Client: The target is C-type lectin lectoxin-Lio2-like isoform X1 from Saccostrea cucullata, possibly a single domain of it.

Target sequence: MYAKLQRLYFFFGTLIGIRICSEENYCPPNWKGFNGDCYNFLSDLHMNWQHARDYCRHRGSKLVEIESALEDKFIIQNVVAFNFTNNCFWLGGSNDEGRRNWSWVTSQKPFEYTNWGPGEPNHYLPNENCLNLLNDPLYHYVYYWNDQYCTRSCHLICEQPGNIEGSLVG

Starting binder: MKTFFEQFLEISGKLKIEESPSGEIEYFVGNFKISEERFFLLMAFVKKRNELKDDPEAFEKVLEKVDKKVLEEVRELLKEVLKQ

Here is the predicted structure of the unmutated complex.
């Protein structure tokens, strides 16, 4: 079928319901694009928070930082496909030394937008200083922001800027 | 028999995370070692019970909405850790 070639070889003046110009070169293969950024939902991996941060960083990306309600909705919509009870995904947020000063570790910005679950953060265990999305068995398949012990094994989400035509020169 | 509210209250003071001499992280209910997955499953319910500590009926109503397979797994785990 030559449908892939039609995407690559420019059906000029023909709109066949295929977006040819902007979205295909936006993100690496298997990454999902949103608002100029690219996200890799690494649901086949489990690791502690520090390893998750290092994993993304060593690949030229960052553990995801969620700075708006629209970004949060996009992220959650993509993780609900992995709807296993008590499942979790690490995010790029940390609470330095347990002082409730949550910030994004790569951008070094304090949280402004949040979506904490009910009663979160609660610091029930010592050293619950890392941010995840948790599919809490008590909320029936709804992921929310949760403070967590940083040694817990979770999946992870890496984020990087997209390669949008004319946007990221040098 | 004890309600879930009473059982999670009983274990709430027994949840421990320890570092072994080799540096590995180990999870316990009292002296009973459990897997990380089982530990955080119990922790979710302990945290919810603590949030609703003044209203045991509200806690039991929350449990009515939990997936039955999950609740059965938790029931069996509570039997194991409270057997001591």
């Amino acid at each position: 079928m030559y449908a892939k070639l039609q995407r690559l070889y420019f059906f000029f003046g023909t709109l066949i319901g295929i977006r040819i110009c902007s979205e295909e070169n936006y993100c690496p293969p298997n990454w999902k694009g949103f608002n100029g950024d690219c996200y890799n939902f690494l649901s086949d991996l489990h690791m502690n928070w520090q390893h998750a941060r290092d994993y993304c960083r060593h690949r030229g990306s960052k553990l995801v930082e969620i700075e708006s309600a629209l970004e949060d909705k996009f992220i959650i919509q993509n993780v609900v496909a992995f709807n296993f009870t008590n499942n979790c995904f690490w995010l790029g947020g940390s609470n330095d030394e347990g002082r409730r000063n949550w910030s994004w570790v790569t951008s070094q910005k304090p949280f402004e937008y949040t979506n904490w679950g009910p009663g979160e953060p609660n610091h029930y265990l010592p050293n619950e200083n890392c941010l995840n999305l948790l599919n809490d068995p008590l909320y029936h398949y709804v992921y929310y922001w949760n403070d967590q012990y940083c040694t817990r094994s979770c999946h992870l989400i890496c984020e990087q800027p997209g390669n949008i035509e004319g946007s990221l020169v040098g | 028999m004890k309600t879930f509210f009473e059982q999670f209250l009983e274990i709430s003071g027994k949840l421990k995370i320890e570092e072994s001499p080799s540096g590995e992280i180990e999870y316990f209910v009292g002296n009973f070692k459990i897997s990380e997955e089982r530990f955080f499953l119990l922790m979710a319910f302990v945290k919810k019970r603590n949030e609703l500590k003044d209203d045991p009926e509200a806690f039991e109503k929350v449990l009515e909405k939990v997936d039955k397979k999950v609740l059965e797994e938790v029931r069996e785990l509570l039997k194991e850790v409270l057997k001591q």

The structures and binding effects we discuss are all computed, plausible but untested, and none has been measured.

The first design changes one residue in the middle of the binder's helix 2, Ala44→Gln. Ala44 is a small side chain resting against the target's Pro137. If we make this edit, do we lose predicted affinity?

Consultant: No, the model expects us to gain it. Gln44 still lies against the target's Pro137, and it now reaches Leu134 and hydrogen-bonds to Asp136. A likely reason is that the longer, polar side chain can satisfy a polar neighbour that alanine could not. Elsewhere, Phe40 picks up the target's Tyr149, while Phe39 loses Leu125. Gln44 is carried forward in the running best.

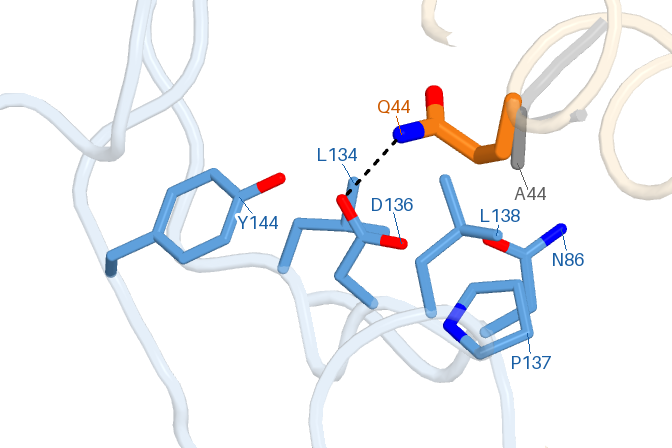
Close-up of Ala44→Gln, with the old side chain in gray, the new one in orange and the target's residues, including Leu134, Asp136 and Pro137, in blue. Throughout, dashed lines are the polar contacts of just the one model drawn; some don't hold up in repeat predictions, and the text doesn't count them.

Client: The next design combines Phe28→Tyr/Gln44→Leu/Asn50→Ala/Lys69→Ser. Gln44 has the contacts you just described, and Asn50, further along helix 2, lies against the target's Tyr124. Phe28 on strand 2 and Lys69 on helix 4 have no steady target contact. Describe the predicted binding consequence.

Consultant: None. Leu44 keeps the target's Pro137 and gains Asn86, but gives up Leu134 and the hydrogen bond to Asp136. Ala50 still meets Tyr124, and positions 28 and 69 stay out of contact. Lys65 gains the target's His140, while Phe45 loses Pro137 and Val70 loses Thr85. With four edits together, a gain at one position could be hiding a loss at another, so this doesn't show that Leu44 equals Gln44. The running best stays as it was.

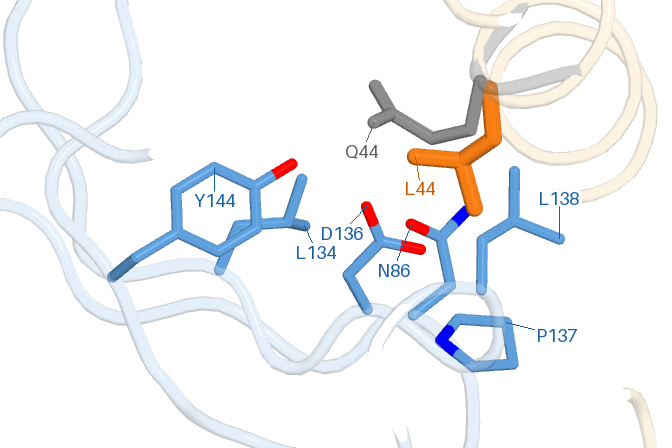
Close-up of Gln44→Leu, with the target's Asn86, Leu134, Asp136 and Pro137 among the residues drawn.

Client: Now Glu51→Arg, towards the end of helix 2. Glu51 only grazes the target's Pro118, and the edit reverses its charge. Rate it on predicted binding: helps, hurts, or neutral?

Consultant: Neutral, by the prediction. Arg51 settles against the target's Gly119, but Glu36, elsewhere on helix 2, loses its hydrogen bond to the target's Ser153. Position 51 probably sits too near the margin of the interface for its charge to matter much. The edit is not carried forward.

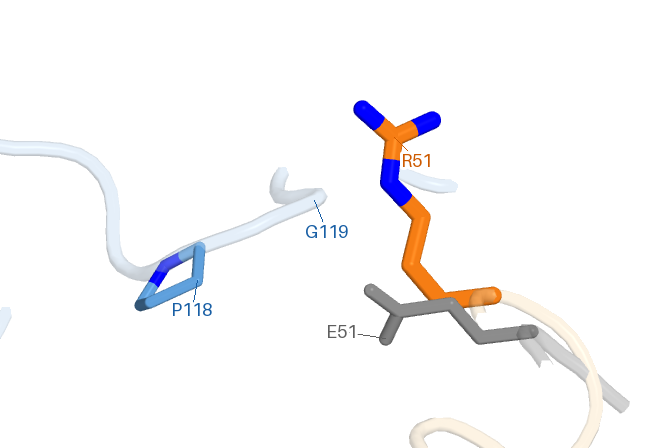
Close-up of Glu51→Arg, with the target's Pro118 and Gly119.

Client: Glu76→Arg is another charge reversal, this time on helix 4, where Glu76 has no steady contact with the target. Would you expect it to help this binder engage the target?

Consultant: No, predicted engagement seems unaffected. Arg76 finds no steady target contact either, and no other contact changes. A side chain this far from the target probably has little direct influence on binding. The running best keeps Glu76.

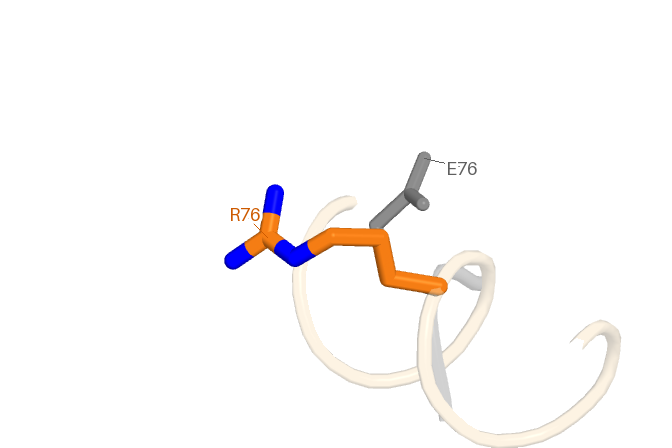
Close-up of Glu76→Arg, where no target residue is close enough to be drawn.

Client: Back on helix 2, take Asn50→Glu by itself. Asn50 lies against the target's Tyr124, and the edit adds a negative charge there. Would it tighten or loosen the predicted grip on the target?

Consultant: Neither, likely. Glu50 rests against the same tyrosine, and the model shows no new partner for its charge. The preserved contact is the simplest explanation for the unchanged prediction. Asn50 stays in the running best.

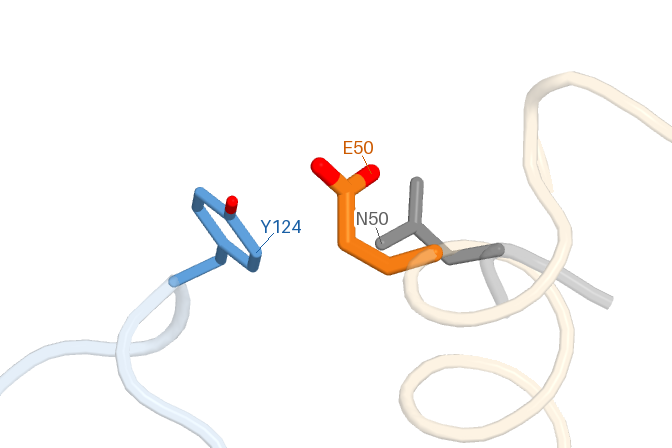
Close-up of Asn50→Glu, with the target's Tyr124.

Client: Next is Phe40→Val, also on helix 2. The Phe40 side chain packs against the target's Gln148, Tyr149 and Arg152, and its backbone hydrogen-bonds to Asn86. True or false: with this edit, the binder is predicted to bind the target less well than the running best.

Consultant: True, and the predicted drop is large. Val40 still touches the target's Tyr149 and Arg152, but Gln148 and the backbone hydrogen bond to Asn86 are gone. Glu36 also loses its contact and hydrogen bond with Ser153, and Phe45 loses Pro137. Leu15, Ile17 and Tyr27 gain contacts with Tyr124, Leu125 and Tyr149 respectively, evidently not enough to compensate. Valine is smaller and has no aromatic ring, so it probably fills this site poorly. Phe40 remains.

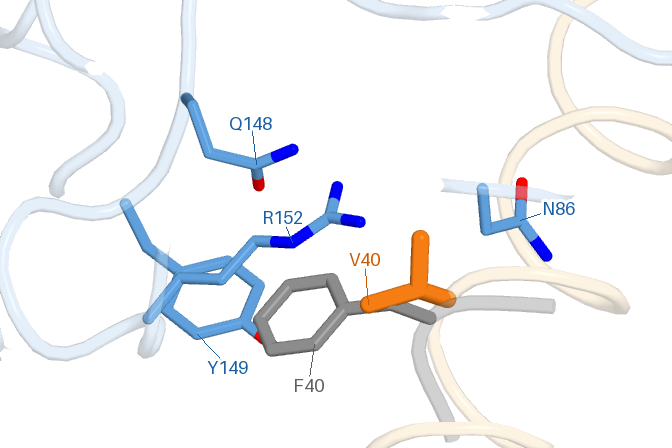
Close-up of Phe40→Val, with the target's Asn86, Gln148, Tyr149 and Arg152.

Client: Ile17→Val is a gentler trim, on strand 1. Ile17 packs against the target's Tyr149. If we make this edit, do we lose predicted affinity?

Consultant: No, predicted affinity is kept. Val17 holds on to the target's Tyr149, and the two side chains are similar enough that this is unsurprising. Around it, Tyr27 gains a hydrogen bond to Thr151, Met43 reaches Tyr149, and Lys47 forms a salt bridge with Glu120. Those extra contacts bring no predicted improvement, so the running best keeps Ile17.

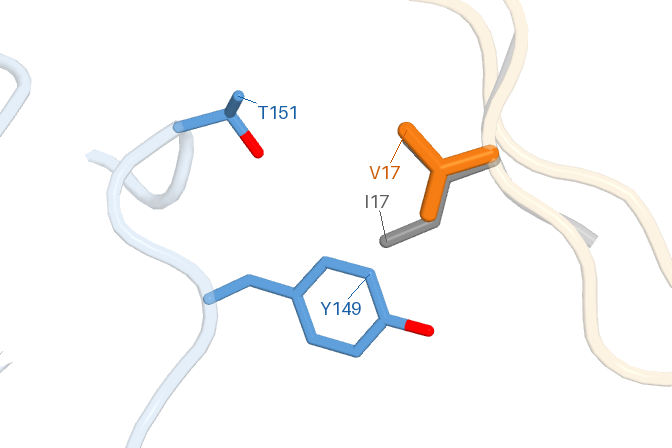
Close-up of Ile17→Val, with the target's Tyr149 and Thr151.

Client: Then Lys47→Leu on helix 2. Lys47 forms a salt bridge with the target's Glu128 and also lies against Asn122 and Tyr124. Leucine keeps some bulk but drops the charge. Describe the predicted binding consequence.

Consultant: Decline. Leu47 keeps only the target's Tyr124. Gln44 gains packing against Asp136, but Val46 loses Tyr124. The probable cause is the missing positive charge, since leucine cannot form a salt bridge with the acidic Glu128. Lys47 stays.

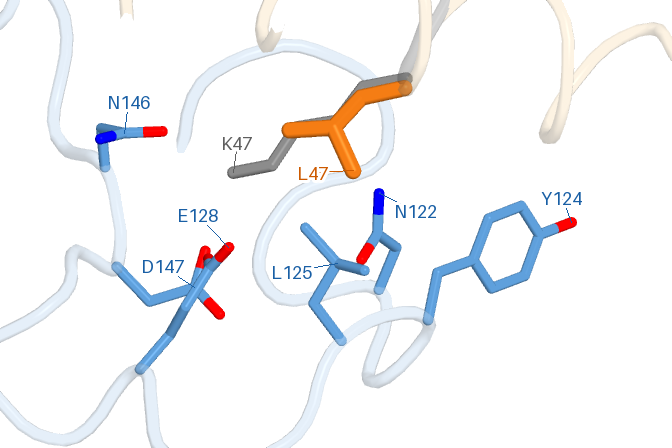
Close-up of Lys47→Leu, with target residues including Asn122, Tyr124, Glu128 and Asp147.

Client: Another combination: Gln44→Ile/Lys48→Ala/Val62→Leu/Lys69→Ser. On helix 2, Gln44 touches the target's Leu134 and Pro137 and hydrogen-bonds to Asp136, while Lys48 packs on Leu138 and Tyr139 and hydrogen-bonds to Tyr139. Val62 on helix 3 meets Leu138, and Lys69 touches nothing steadily. Rate the set: helps, hurts, or neutral?

Consultant: Hurts, and badly, according to the prediction. The model does not settle on a reliable placement for this binder, so there are no new contacts worth interpreting. Nor can the blame be assigned to any one of the four edits from this result. None is carried forward.

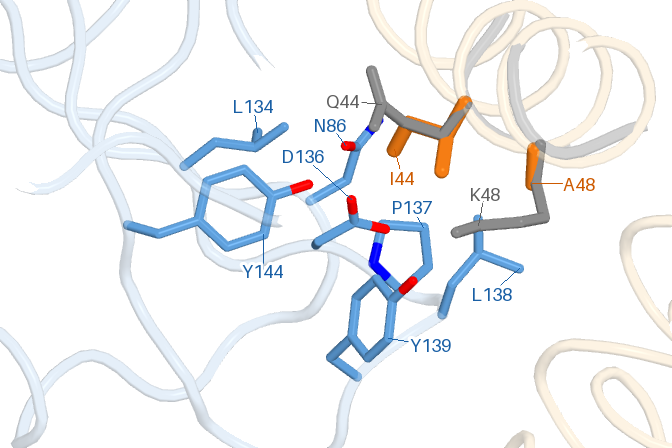
Close-up of Gln44→Ile and Lys48→Ala, laid onto the earlier design's pose, with the target's Asp136, Pro137, Leu138 and Tyr139 among the residues drawn.

Client: Phe45→Tyr adds just a hydroxyl group. Phe45, on helix 2, packs against the target's Pro137 and Leu138. Would you expect this edit to help the binder engage the target?

Consultant: No, it is predicted to hinder engagement. Tyr45 keeps the target's Leu138 but loses Pro137, and that loss may be part of the reason. There are wider shifts too: Phe40 loses its backbone hydrogen bond to Asn86, Lys48 loses its hydrogen bond to Tyr139, and Gln44 exchanges Asp136 for the backbone of Asn135. Glu51 gains contact with Pro118. The running best retains Phe45.

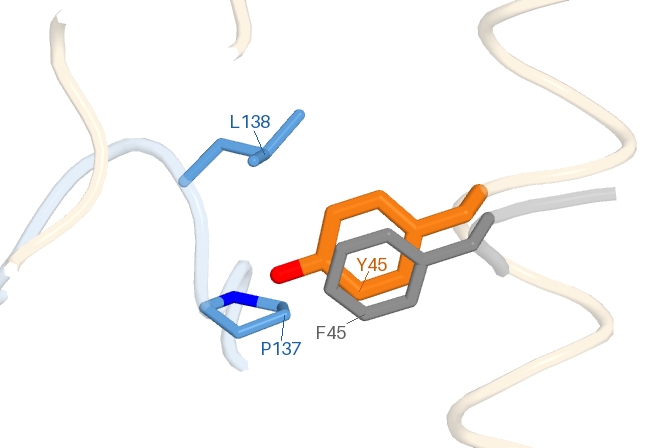
Close-up of Phe45→Tyr, with the target's Pro137 and Leu138.

Client: Next door on helix 2, Val46→Gln replaces a greasy side chain with a polar one. Val46 packs against the target's Tyr124. Does this tighten or loosen the predicted grip?

Consultant: Neither, likely. Gln46 packs against the same tyrosine, and no other contact changes. This spot apparently accepts either a polar or an apolar side chain. Val46 stays in place.

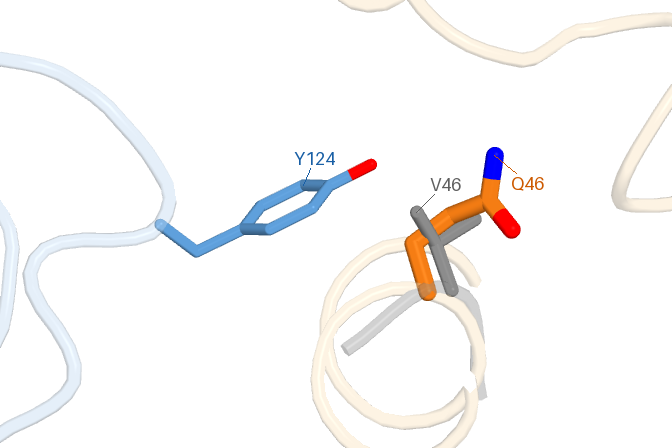
Close-up of Val46→Gln, with the target's Tyr124.

Client: Here is a broader set: Met43→Ile/Asn50→Gln/Leu52→Phe/Val62→Leu. On helix 2, Met43 touches the target's Leu125, Asn50 touches Tyr124, and Leu52 has no steady contact. Val62 on helix 3 packs on Leu138. True or false: this binder is predicted to bind the target less well than the running best.

Consultant: False; it is predicted to bind better. Ile43 and Gln50 keep their partners, Phe52 remains out of contact, and Leu62 moves from the target's Leu138 to Tyr139. Ser12 gains a hydrogen bond to Tyr124, Tyr27 gains one to Thr151, and Lys47 adds a salt bridge with Glu120 while losing its packing on Tyr124. Which edit matters most cannot be separated here. All four join Gln44 in the running best.

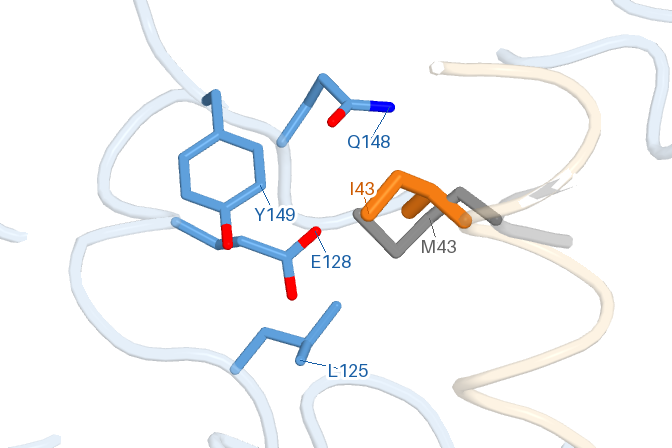
Close-up of Met43→Ile, with the target's Leu125, Glu128, Gln148 and Tyr149.

Client: On that new background, try Lys48→Ala alone. Lys48 packs on the target's Leu138 and Tyr139, and hydrogen-bonds to Tyr139 and to the backbone of Pro118. Do we lose predicted affinity?

Consultant: No, we are predicted to gain it, even though both hydrogen bonds disappear. Ala48 retains the target's Leu138, and Leu62 now reaches Leu138 as well. Perhaps a small, apolar residue suits this greasy neighbour better, though the contacts alone don't fully explain the gain. Ala48 is carried forward.

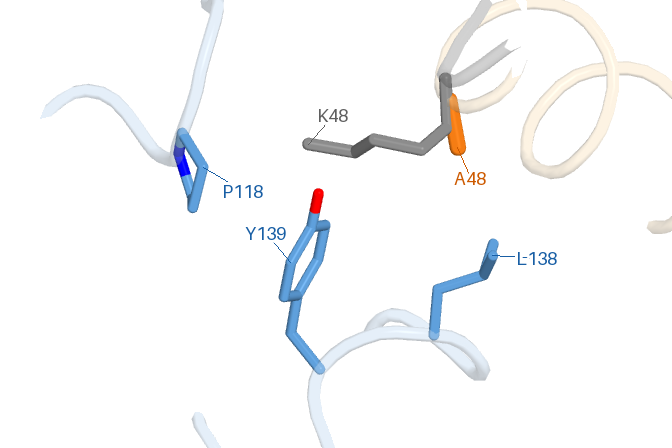
Close-up of Lys48→Ala, with the target's Pro118, Leu138 and Tyr139.

Client: Val70→Ile adds a little bulk on helix 4, where Val70 only brushes the target's Thr85 and Pro137. Describe the predicted binding consequence.

Consultant: None. Ile70 packs against the target's Thr85 and Pro137 and also reaches Tyr141, yet the prediction does not improve. The contacts don't show why the added packing fails to count. The running best keeps Val70.

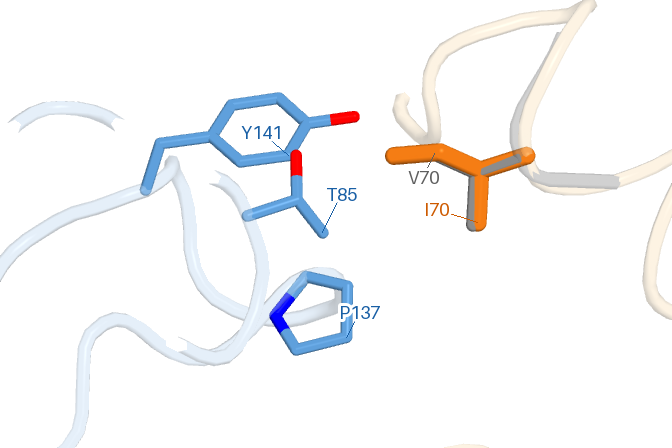
Close-up of Val70→Ile, with the target's Thr85, Pro137 and Tyr141.

Client: Finally, Phe45→Trp offers a larger aromatic side chain at a position that packs on the target's Pro137 and Leu138. Helps, hurts, or neutral?

Consultant: Hurts, by the prediction. Trp45 keeps the target's Leu138 but loses Pro137, the same loss seen with tyrosine. Phenylalanine may simply be the better fit here, and it stays.

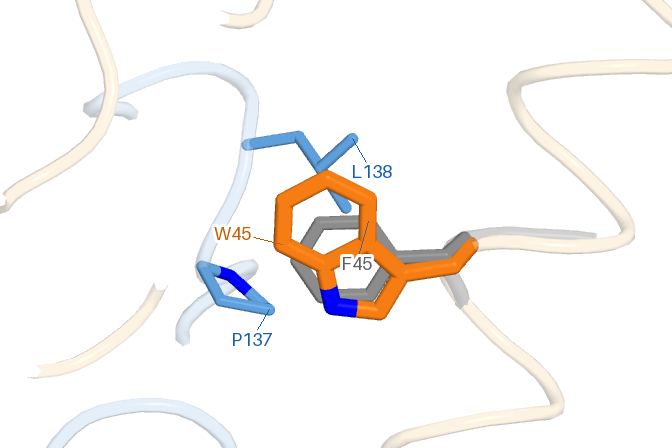
Close-up of Phe45→Trp, with the target's Pro137 and Leu138.

Client: So which design comes out on top?

Consultant: The one carrying Met43→Ile/Ala44→Gln/Lys48→Ala/Asn50→Gln/Leu52→Phe/Val62→Leu. It is predicted to bind far better than the starting binder.

Final binder: MKTFFEQFLEISGKLKIEESPSGEIEYFVGNFKISEERFFLLIQFVKARQEFKDDPEAFEKLLEKVDKKVLEEVRELLKEVLKQ

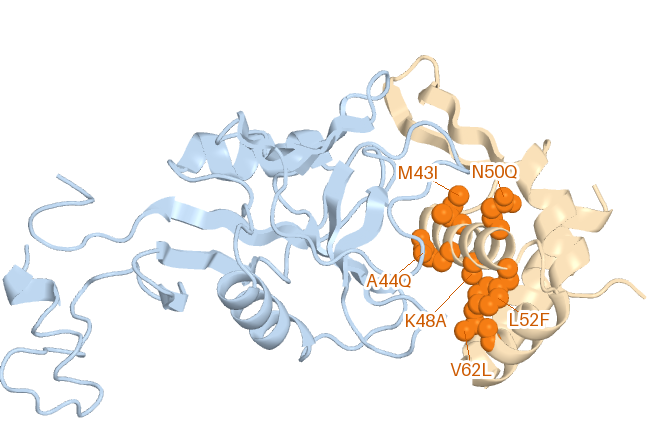
The whole final complex, with the target in pale blue, the binder in pale orange and the side chains that differ from the start as orange spheres.

Client: What does this target want from a binder?

Consultant: The predictions favor a helix 2 that carries most of the interface. Keep phenylalanine at 40, against the target's Gln148, Tyr149 and Arg152, and avoid shrinking it to valine. Keep phenylalanine at 45 too, against Pro137 and Leu138, since both tyrosine and tryptophan are predicted to be worse. Position 47 needs a positive charge: in the final model Lys47 pairs with the target's Glu120, Glu128 and Asp147.

At 44, glutamine is favored over alanine, with Asp136 as its polar partner. Leucine and isoleucine were tried there only within combinations, one neutral and one much worse, so neither is judged alone. At 48, alanine is favored over lysine on the later background, although it also appeared in the failed combination. The gain that came with Ile43, Gln50, Phe52 and Leu62 belongs to the group.

Positions 17, 46, 51, 70 and 76 tolerated the single edits tried, so they look like poor places to seek large gains. Glu36, beside the target's Arg152 and Ser153, and Leu41, on Pro137, also belong to the predicted interface. Neither was varied, so their importance remains open.